Student: A proline sits in a loop between two strands of our target, the ATP synthase F1 subunit epsilon from an unclassified Spiroplasma. How does the binder, a nanobody, meet it?

The target sequence is MSIKLKIITPLEIFFDDDVEIVTVKTTEGYIGILEQHIPIVANLEIAQMFVKQHKKTYKLLISSGILYSTKKEVKILTDYIEYDDKAKDHLLQLAKDRHTKMTNF

The starting nanobody is QVQLVESGGGLVQAGGSLRLSCAASGSTSSILLMGWYRQAPGKERELVAAIIIGSGRTYYADSVKGRFTISRDNAKNTVYLQMNSLKPEDTAVYYCAAVLEEDFEFYWGQGTQVTVSS

The two are predicted to dock like this:
């Protein structure tokens, strides 16, 4: 009852482990991805993202990115991500700032 | 598998310029991202600049913005780092890396030394 989640930024591999569900905001709305999910490719919006692991849900702040999924694996490329445990509004502004810089250079 | 070969490093005086090159060979059709990373003695490796191969979208560390430019040759799997207005703080080993679509793993070159004297 798990799917592999791998999240990278241009800097590093941020996350690489098995999870129960990944909830992300796409341009079409929030979706939850579980094992055996049909393969998709989606653009992610700057938003909170949720990961359920070991029956606990973690909140993350992610900038925009691209999601690739198969039945076994979810892979995400984004320019900014971190766990959202304290300074949510400040961190969201930083993610928006990085997104703007990455769209024009 | 992909192989990365860096070139162009060397010794330069502060205020000078260098151009680094990184040529990719092997399974190059699956490269999502190529980039330049650097590691100074006693420090962690840090991002310098990266480019998404499909879209051409670029990313820069704040410390090099306006001074360094990443680019690629459209006909080849080669990326360049043009480094202008070099400072002693830019002294490091510069590594090329690529990320492949199939595994999202970073593949690294051997590195090239850049030394900026004052």
């Amino acid at each position: 009852m798990s799917i592999k989640l791998k999240i990278i930024t241009p800097l590093e591999i941020f996350f690489d482990d098995d999870v129960e569900i990944v909830t992300v905001k796409t341009t079409e709305g929030y979706i939850g991805i579980l094992e055996q999910h049909i393969p998709i490719v989606a653009n992610l919006e700057i938003a909170q993202m949720f990961v359920k692991q070991h029956k606990k849900t973690y909140k993350l702040l992610i900038s925009s990115g691209i999601l690739y999924s198969t039945k076994k694996e979810v892979k995400i490329l984004t320019d900014y991500i971190e766990y959202d445990d304290k300074a949510k509004d400040h961190l969201l502004q930083l993610a928006k700032d990085r997104h703007t810089k990455m769209t024009n250079f | 598998q992909v192989q990365l070969v860096e070139s162009g490093g060397g010794l330069v005086q502060a205020g000078g310029s260098l151009r680094l090159s990184c040529a990719a060979s092997g399974s190059t059709s699956s490269i999502l991202l190529m980039g330049w990373y650097r590691q100074a003695p006693g420090k962690e490796r840090e991002l310098v600049a990266a480019i998404i191969i499909g879209s051409g979208r670029t990313y820069y560390a704040d410390s090099v913005k306006g001074r360094f430019t990443i680019s690629r040759d459209n006909a080849k799997n080669t990326v360049y780092l043009q480094m202008n207005s070099l400072k002693p703080e830019d002294t490091a080993v510069y590594y090329c890396a690529a990320v492949l679509e199939e595994d999202f793993e970073f593949y690294w070159g051997q590195g090239t030394q850049v030394t900026v004297s004052s």

Tutor: Every structure here is a computed model and every outcome a prediction drawn from it, with nothing measured. Numbering is sequential along each chain, without an antibody scheme. The proline is target P10, surrounded by binder L33, Y37, L47, Y59 and F106. The binder's third recognition loop, CDR3, lies across the neighbouring strands, where target I8, Y68 and L77 offer nonpolar surface beside the lysines K6 and K75. We compare each candidate with the reference, meaning the best design so far.

Student: In CDR3, F106 rests against target P10, E12 and I13. What does F106Y do?

Tutor: It is predicted to be harmful. Tyrosine adds only a hydroxyl, which may be awkward to bury here, but the candidate has no reliable pose in which to check that.

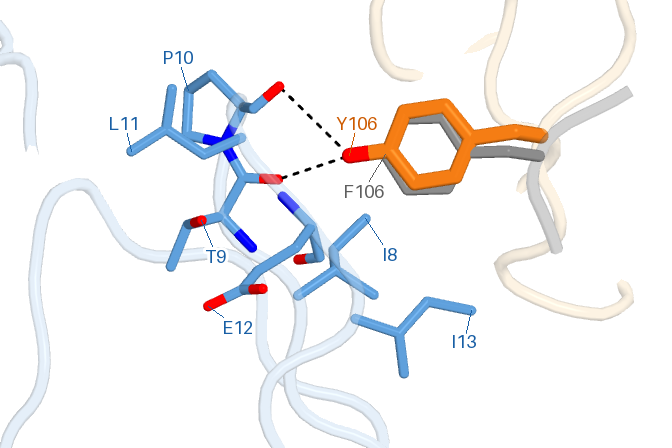
The F106Y edit, with the old side chain gray, the new one orange and target residues I8 through I13 blue. The close-ups each come from a single predicted structure, whose polar contacts are dashed; some don't hold up in repeat predictions, and the text doesn't count them.

Student: What about Y59D with F104Y? Y59, in CDR2, touches target P10 and D79, while F104, in CDR3, sits among target K6, I8, Y68, K75, I76 and L77.

Tutor: The pair is predicted to be very harmful, and the binder cannot be placed with confidence. Aspartate could repel target D79, and tyrosine brings a polar group to a largely nonpolar patch. Either could be responsible.

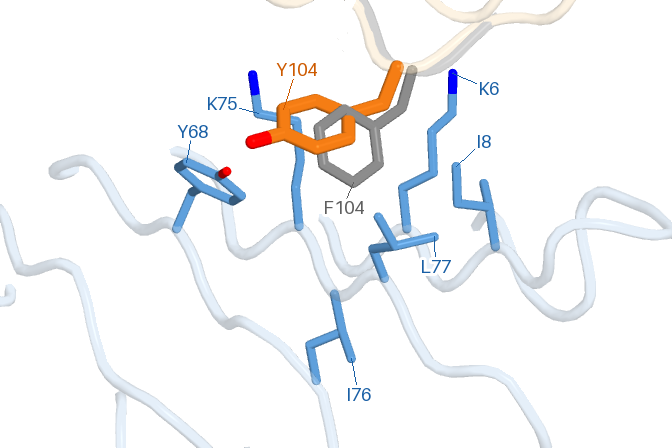
F104Y, laid onto the earlier design's pose, among target K6, I8, Y68, K75, I76 and L77.

Student: And M34V with V99I? M34, in CDR1, has no lasting contact with the target, and V99, in CDR3, leans on target I8.

Tutor: This candidate is also predicted to be very harmful, with no dependable pose. Position 34 usually points into a nanobody's core, so valine might disturb the support for the loops, or isoleucine might crowd target I8.

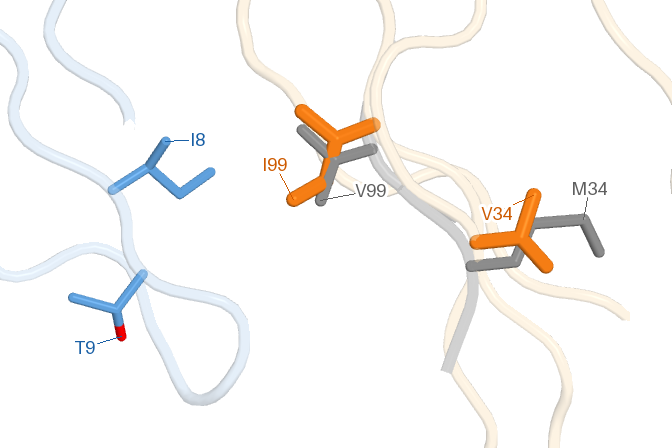
V99I and M34V, with target I8 and T9.

Student: E101, in CDR3, makes a backbone hydrogen bond to target K75. How does E101L fare?

Tutor: The edit is predicted to be helpful, and it enters the reference. Leucine keeps that bond and adds contact with target Y68, probably because a nonpolar side chain suits the aromatic ring better than a carboxylate does. Elsewhere, binder K65 now meets target F105.

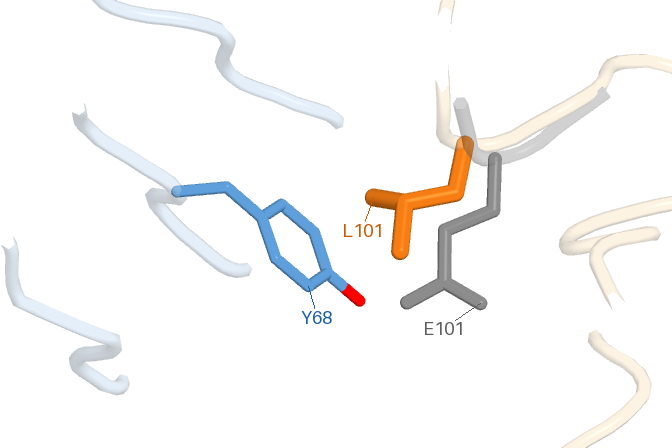
E101L beside target Y68.

Student: Suppose we combine L32D and F104W. L32, in CDR1, touches target Y68, and F104 still occupies the patch around target I8 and L77.

Tutor: Together they are predicted to be very harmful. No trustworthy pose emerges, so I can only infer a cause: a charge replaces a nonpolar contact, and tryptophan may be too large for the space.

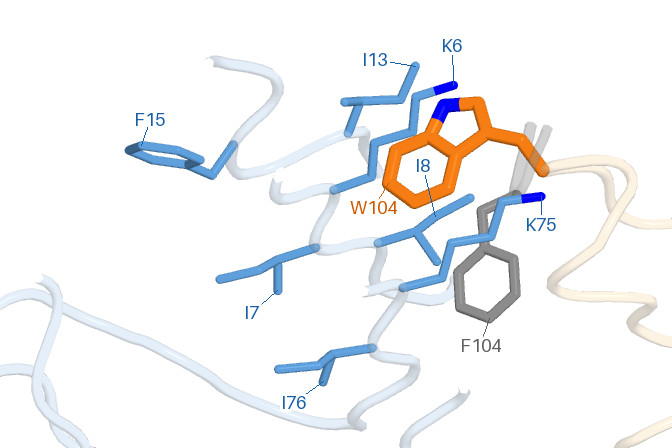
F104W, with target residues including K6, I8, K75 and I76.

Student: In CDR2, I52 only grazes target L77. What happens with I52K?

Tutor: That is predicted to be harmful. Lysine does lie against target L77, but binder K65 loses its contact with target F105. The new charge forms no salt bridge, which may leave the cost of shielding it from water unpaid.

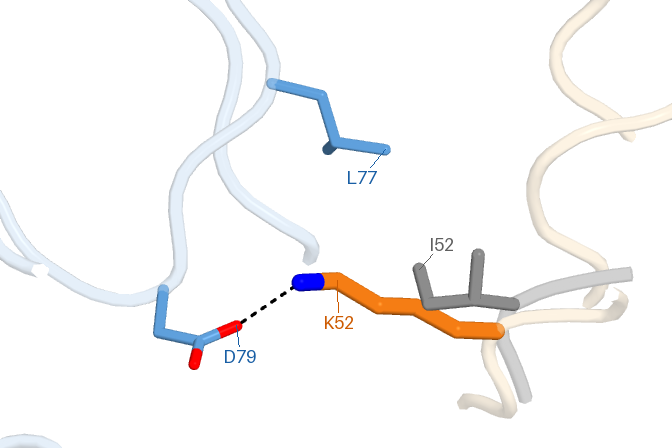
I52K near target L77 and D79.

Student: What if I52K comes with D103E? I52 has that light contact with target L77, and D103, in CDR3, has a backbone hydrogen bond to target K6.

Tutor: This combination is predicted to be helpful, and both edits join E101L in the reference. The pose shifts, and K52 now forms a salt bridge with target D79 while resting on L77. E103 hardly reaches target K6, but binder F104 takes over the backbone bond, and binder L47 gains contact with target L11. Binder F104 and K65 lose touch with target Y68 and F105, respectively. Since I52K alone is unfavorable, D103E makes the difference in this setting, perhaps by allowing a pose in which the lysine finds a partner.

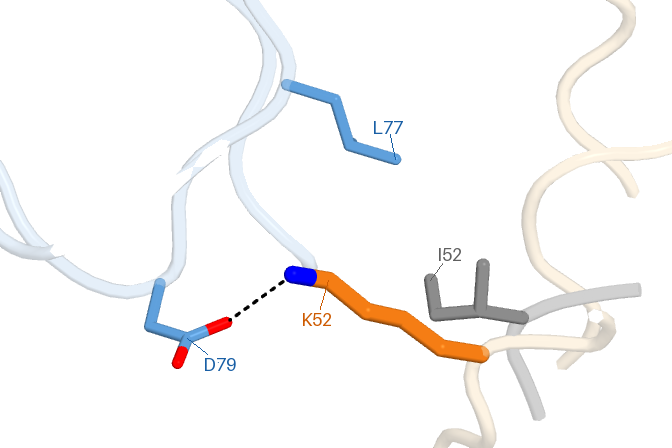
I52K in the paired candidate, with target L77 and D79.

Student: F104 now has that bond to target K6, and it contacts K6, I8, K75, I76 and L77. What about F104K?

Tutor: It is predicted to be very harmful, leaving no credible pose. A likely reason is that it removes a broad nonpolar ring and puts a positive charge near target K6 and K75.

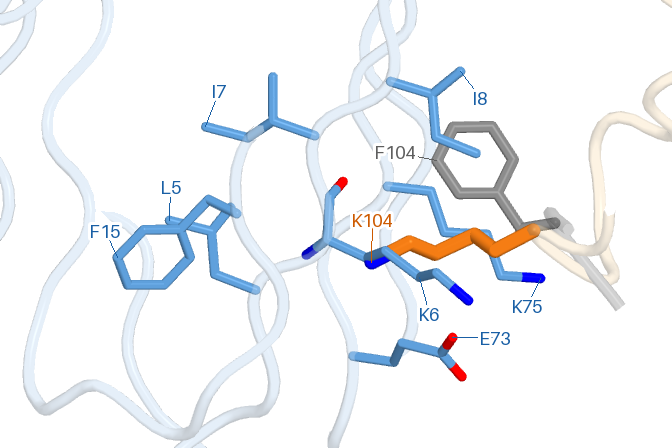
F104K, laid onto the earlier design's pose, near target K6, I8 and K75.

Student: Take L101T with E105S. L101 touches target Y68 and bonds to K75, and E105, also in CDR3, forms a salt bridge with target K6.

Tutor: These edits are predicted to be very harmful. Threonine keeps the contacts of position 101, but serine merely brushes target K6, I8 and I13. The salt bridge goes, as does binder E102's backbone bond to target K75. Losing the charge pair is a plausible cause, though the smaller, more polar threonine may contribute.

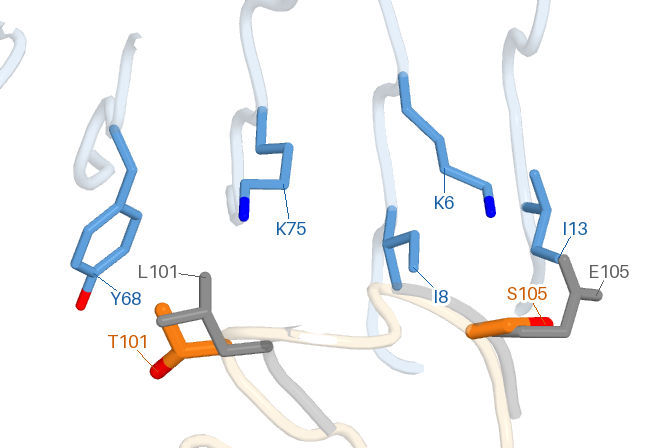
E105S and L101T, with target K6, I8, I13, Y68 and K75.

Student: How about K52L with L101E? K52 meets target L77 and D79, and L101 meets target Y68 and K75.

Tutor: The prediction is that they are harmful. L52 stays against target L77 but cannot form the salt bridge to D79. E101 keeps the same partners as leucine, so contacts alone reveal no cost there, although it undoes an edit favored earlier.

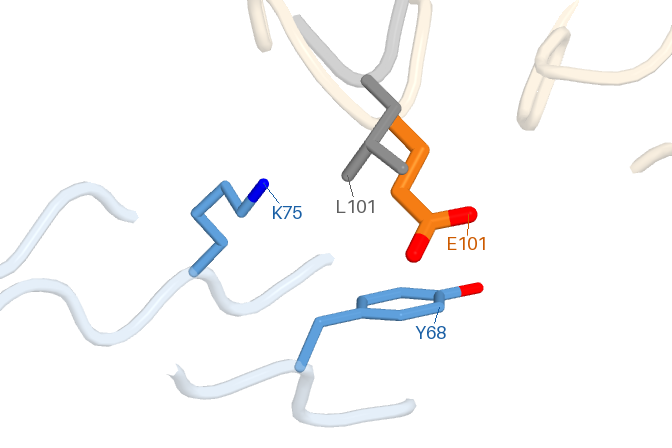
L101E beside target Y68 and K75.

Student: And K52F with E105D? Each old residue has a salt bridge, E105 to target K6 and K52 to target D79, alongside its contact with L77.

Tutor: The pair is predicted to be helpful, and both edits pass into the reference. F52 spreads over target P10, L77, T78 and D79, while the shorter D105 keeps the bridge to K6. Binder L33 gains contact with target L77, and binder A50 with target P10, although binder Y59 loses its hydrogen bond and packing with D79. Broader nonpolar contact seems to outweigh the lost polar ones, but neither edit is tested alone.

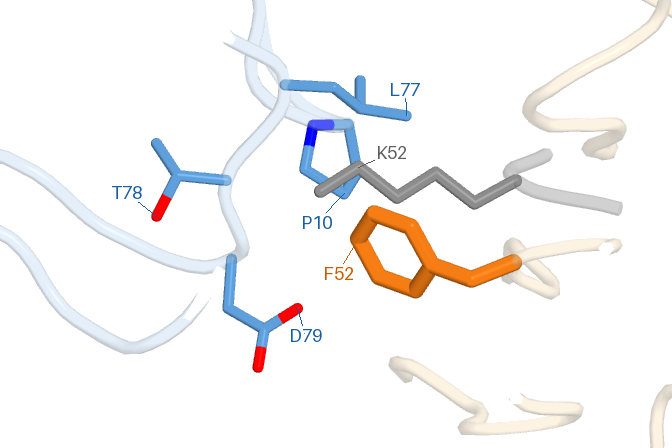
K52F with target P10, L77, T78 and D79.

Student: What of F104M with F106W? F104 sits in its patch on the strands, and F106 now lies against target I8, E12 and I13.

Tutor: They are predicted to be very harmful. Methionine keeps the backbone bond and most neighbours but no longer reaches target L77, while tryptophan adds target P10. Binder L33 also loses target L77, and binder D105 loses its salt bridge. The altered shapes may unsettle CDR3 more than the added contact can repay.

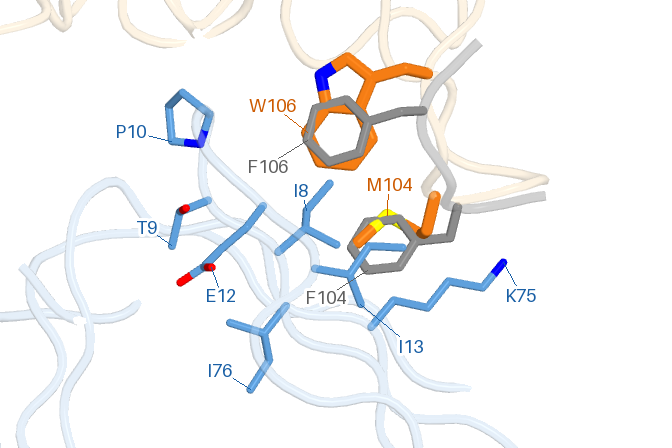
F104M and F106W, with target residues including I8, P10, I13, K75 and I76.

Student: Consider V99L with D105G. V99 touches target I8, and D105 pairs with target K6.

Tutor: This candidate is predicted to be harmful. Leucine reaches target L77 as well as I8, but glycine makes no lasting contact. Binder L33 comes away from target L77, and binder F106 from target E12 and I13. Glycine removes the charge and may loosen the loop, while leucine may compete with L33 for space.

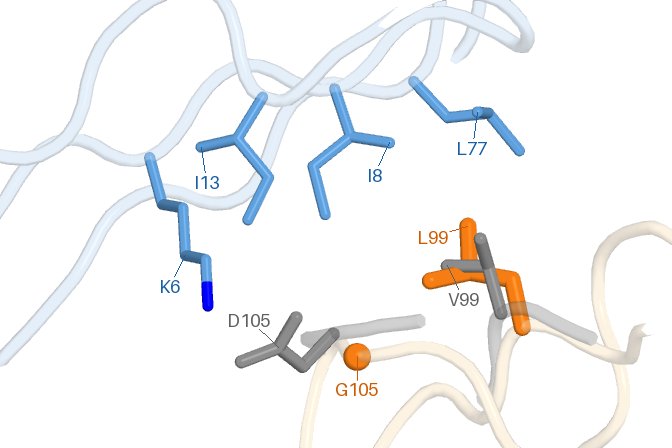
V99L and D105G, with target K6, I8, I13 and L77.

Student: How does F104K fare in the present reference, where F104 still contacts target K6, I8, K75, I76 and L77?

Tutor: Again it is predicted to be very harmful, with no reliable placement of the binder. The edits at 52 and 105 apparently do not make a charge acceptable in place of this ring.

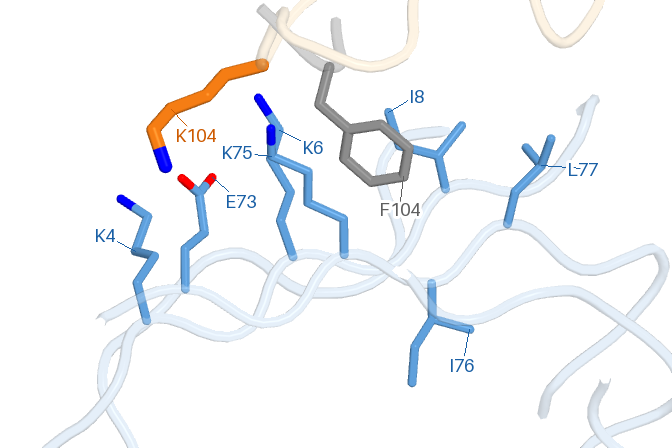
F104K, overlaid on the earlier design's pose, near target K6, I8, K75 and L77.

Student: L33, in CDR1, spans target P10 and L77. What does L33V do?

Tutor: Although it removes just one carbon, it is predicted to be very harmful. Valine loses target P10 and only skims L77. Binder Y59 also loses P10, though binder F106 gains it. Leucine's extra reach seems necessary to link the proline loop with the adjacent strand.

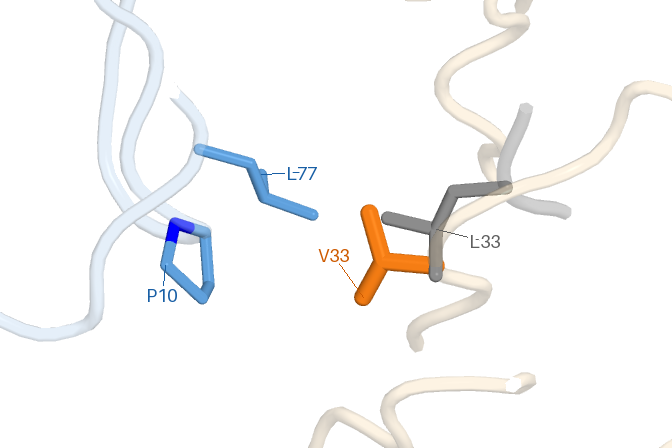
L33V with target P10 and L77.

Student: What about F52L with L101E? F52 covers target P10, L77, T78 and D79, and L101 still meets target Y68 and K75.

Tutor: Those edits are predicted to be very harmful. L52 retains only target L77, and binder A50 loses target P10, although binder Y59 regains contact with D79. E101 keeps the same partners. The smaller footprint at 52 probably matters, but the return of a charge beside target Y68 may share the blame.

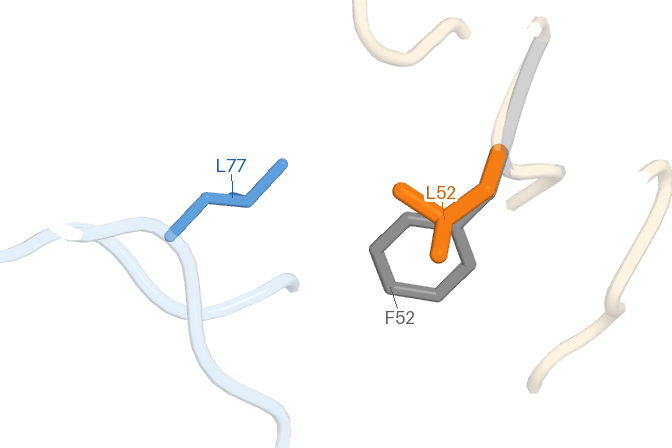
F52L beside target L77, with the old binder laid onto the new pose.

Student: R57, in CDR2, forms a salt bridge with target D79. What happens with R57Y?

Tutor: It is predicted to be harmless, with about the same standing, so the reference keeps R57. Tyrosine hydrogen-bonds to target D79 and rests against both it and target F105, which may roughly repay the lost salt bridge.

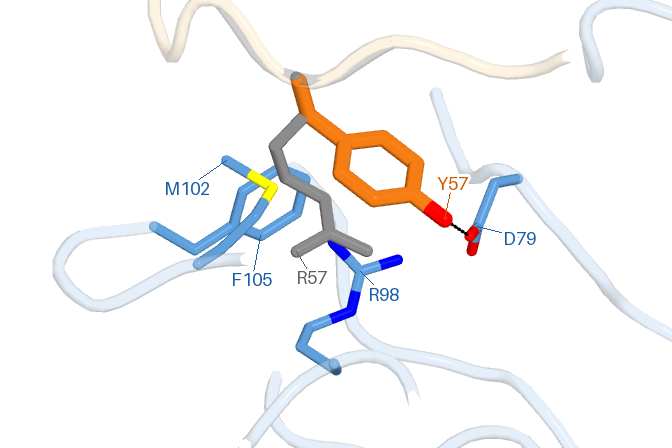
R57Y with target D79, R98, M102 and F105, the old binder laid onto the new pose.

Student: And F104Y by itself, given that F104 lies among target K6, I8, K75, I76 and L77?

Tutor: Even alone, the edit is predicted to be very harmful, and no convincing pose results. The added hydroxyl is the only difference, which suggests that the patch lacks either room or a hydrogen-bonding partner for it.

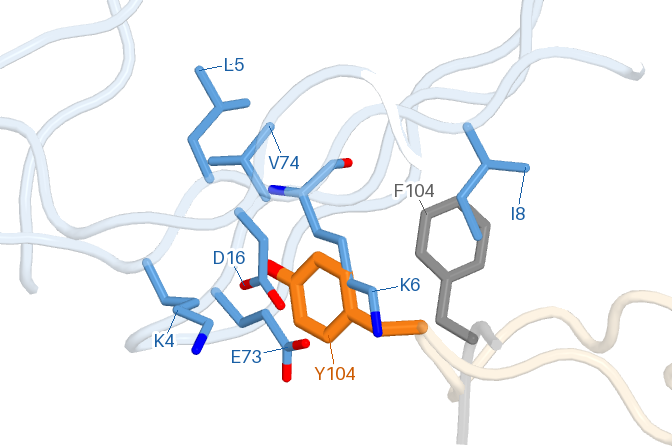
F104Y, laid onto the earlier design's pose, near target K6, I8, E73 and V74.

Student: Which design is best overall?

Tutor: The one carrying I52F, E101L, D103E and E105D relative to the start. It is predicted to be far better than the starting nanobody, and its interface is modelled with confidence.

Its sequence is QVQLVESGGGLVQAGGSLRLSCAASGSTSSILLMGWYRQAPGKERELVAAIFIGSGRTYYADSVKGRFTISRDNAKNTVYLQMNSLKPEDTAVYYCAAVLLEEFDFYWGQGTQVTVSS

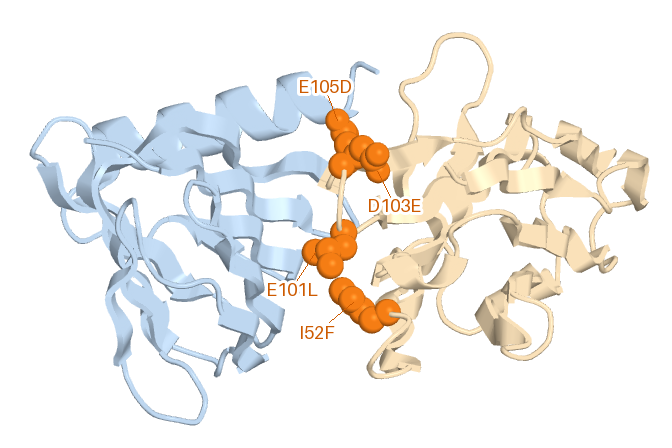
The whole final complex, with the target pale blue, the binder pale orange and side chains that differ from the start as orange spheres.

Student: So what does this target want from a binder?

Tutor: The predictions favor closely fitted nonpolar side chains over target P10, I8 and L77. On the binder, that means phenylalanine at 104, leucine at 33 and phenylalanine at 106, each supported by a single edit, and probably phenylalanine at 52. Binder Y37 and L47 also hold the proline loop, though neither is varied. Leucine is favored at 101, beside target Y68.

Around that core, the favored design keeps CDR3 backbone bonds to target K6 and K75, an acidic residue at 105 for target K6, and arginine or tyrosine at 57 for target D79. The predictions argue against adding a hydroxyl at 104 or 106, putting lysine at 104 or shortening 33. Less certainly, since those edits come in pairs, they also disfavor reshaping 104, enlarging 99 and removing the charge at 105.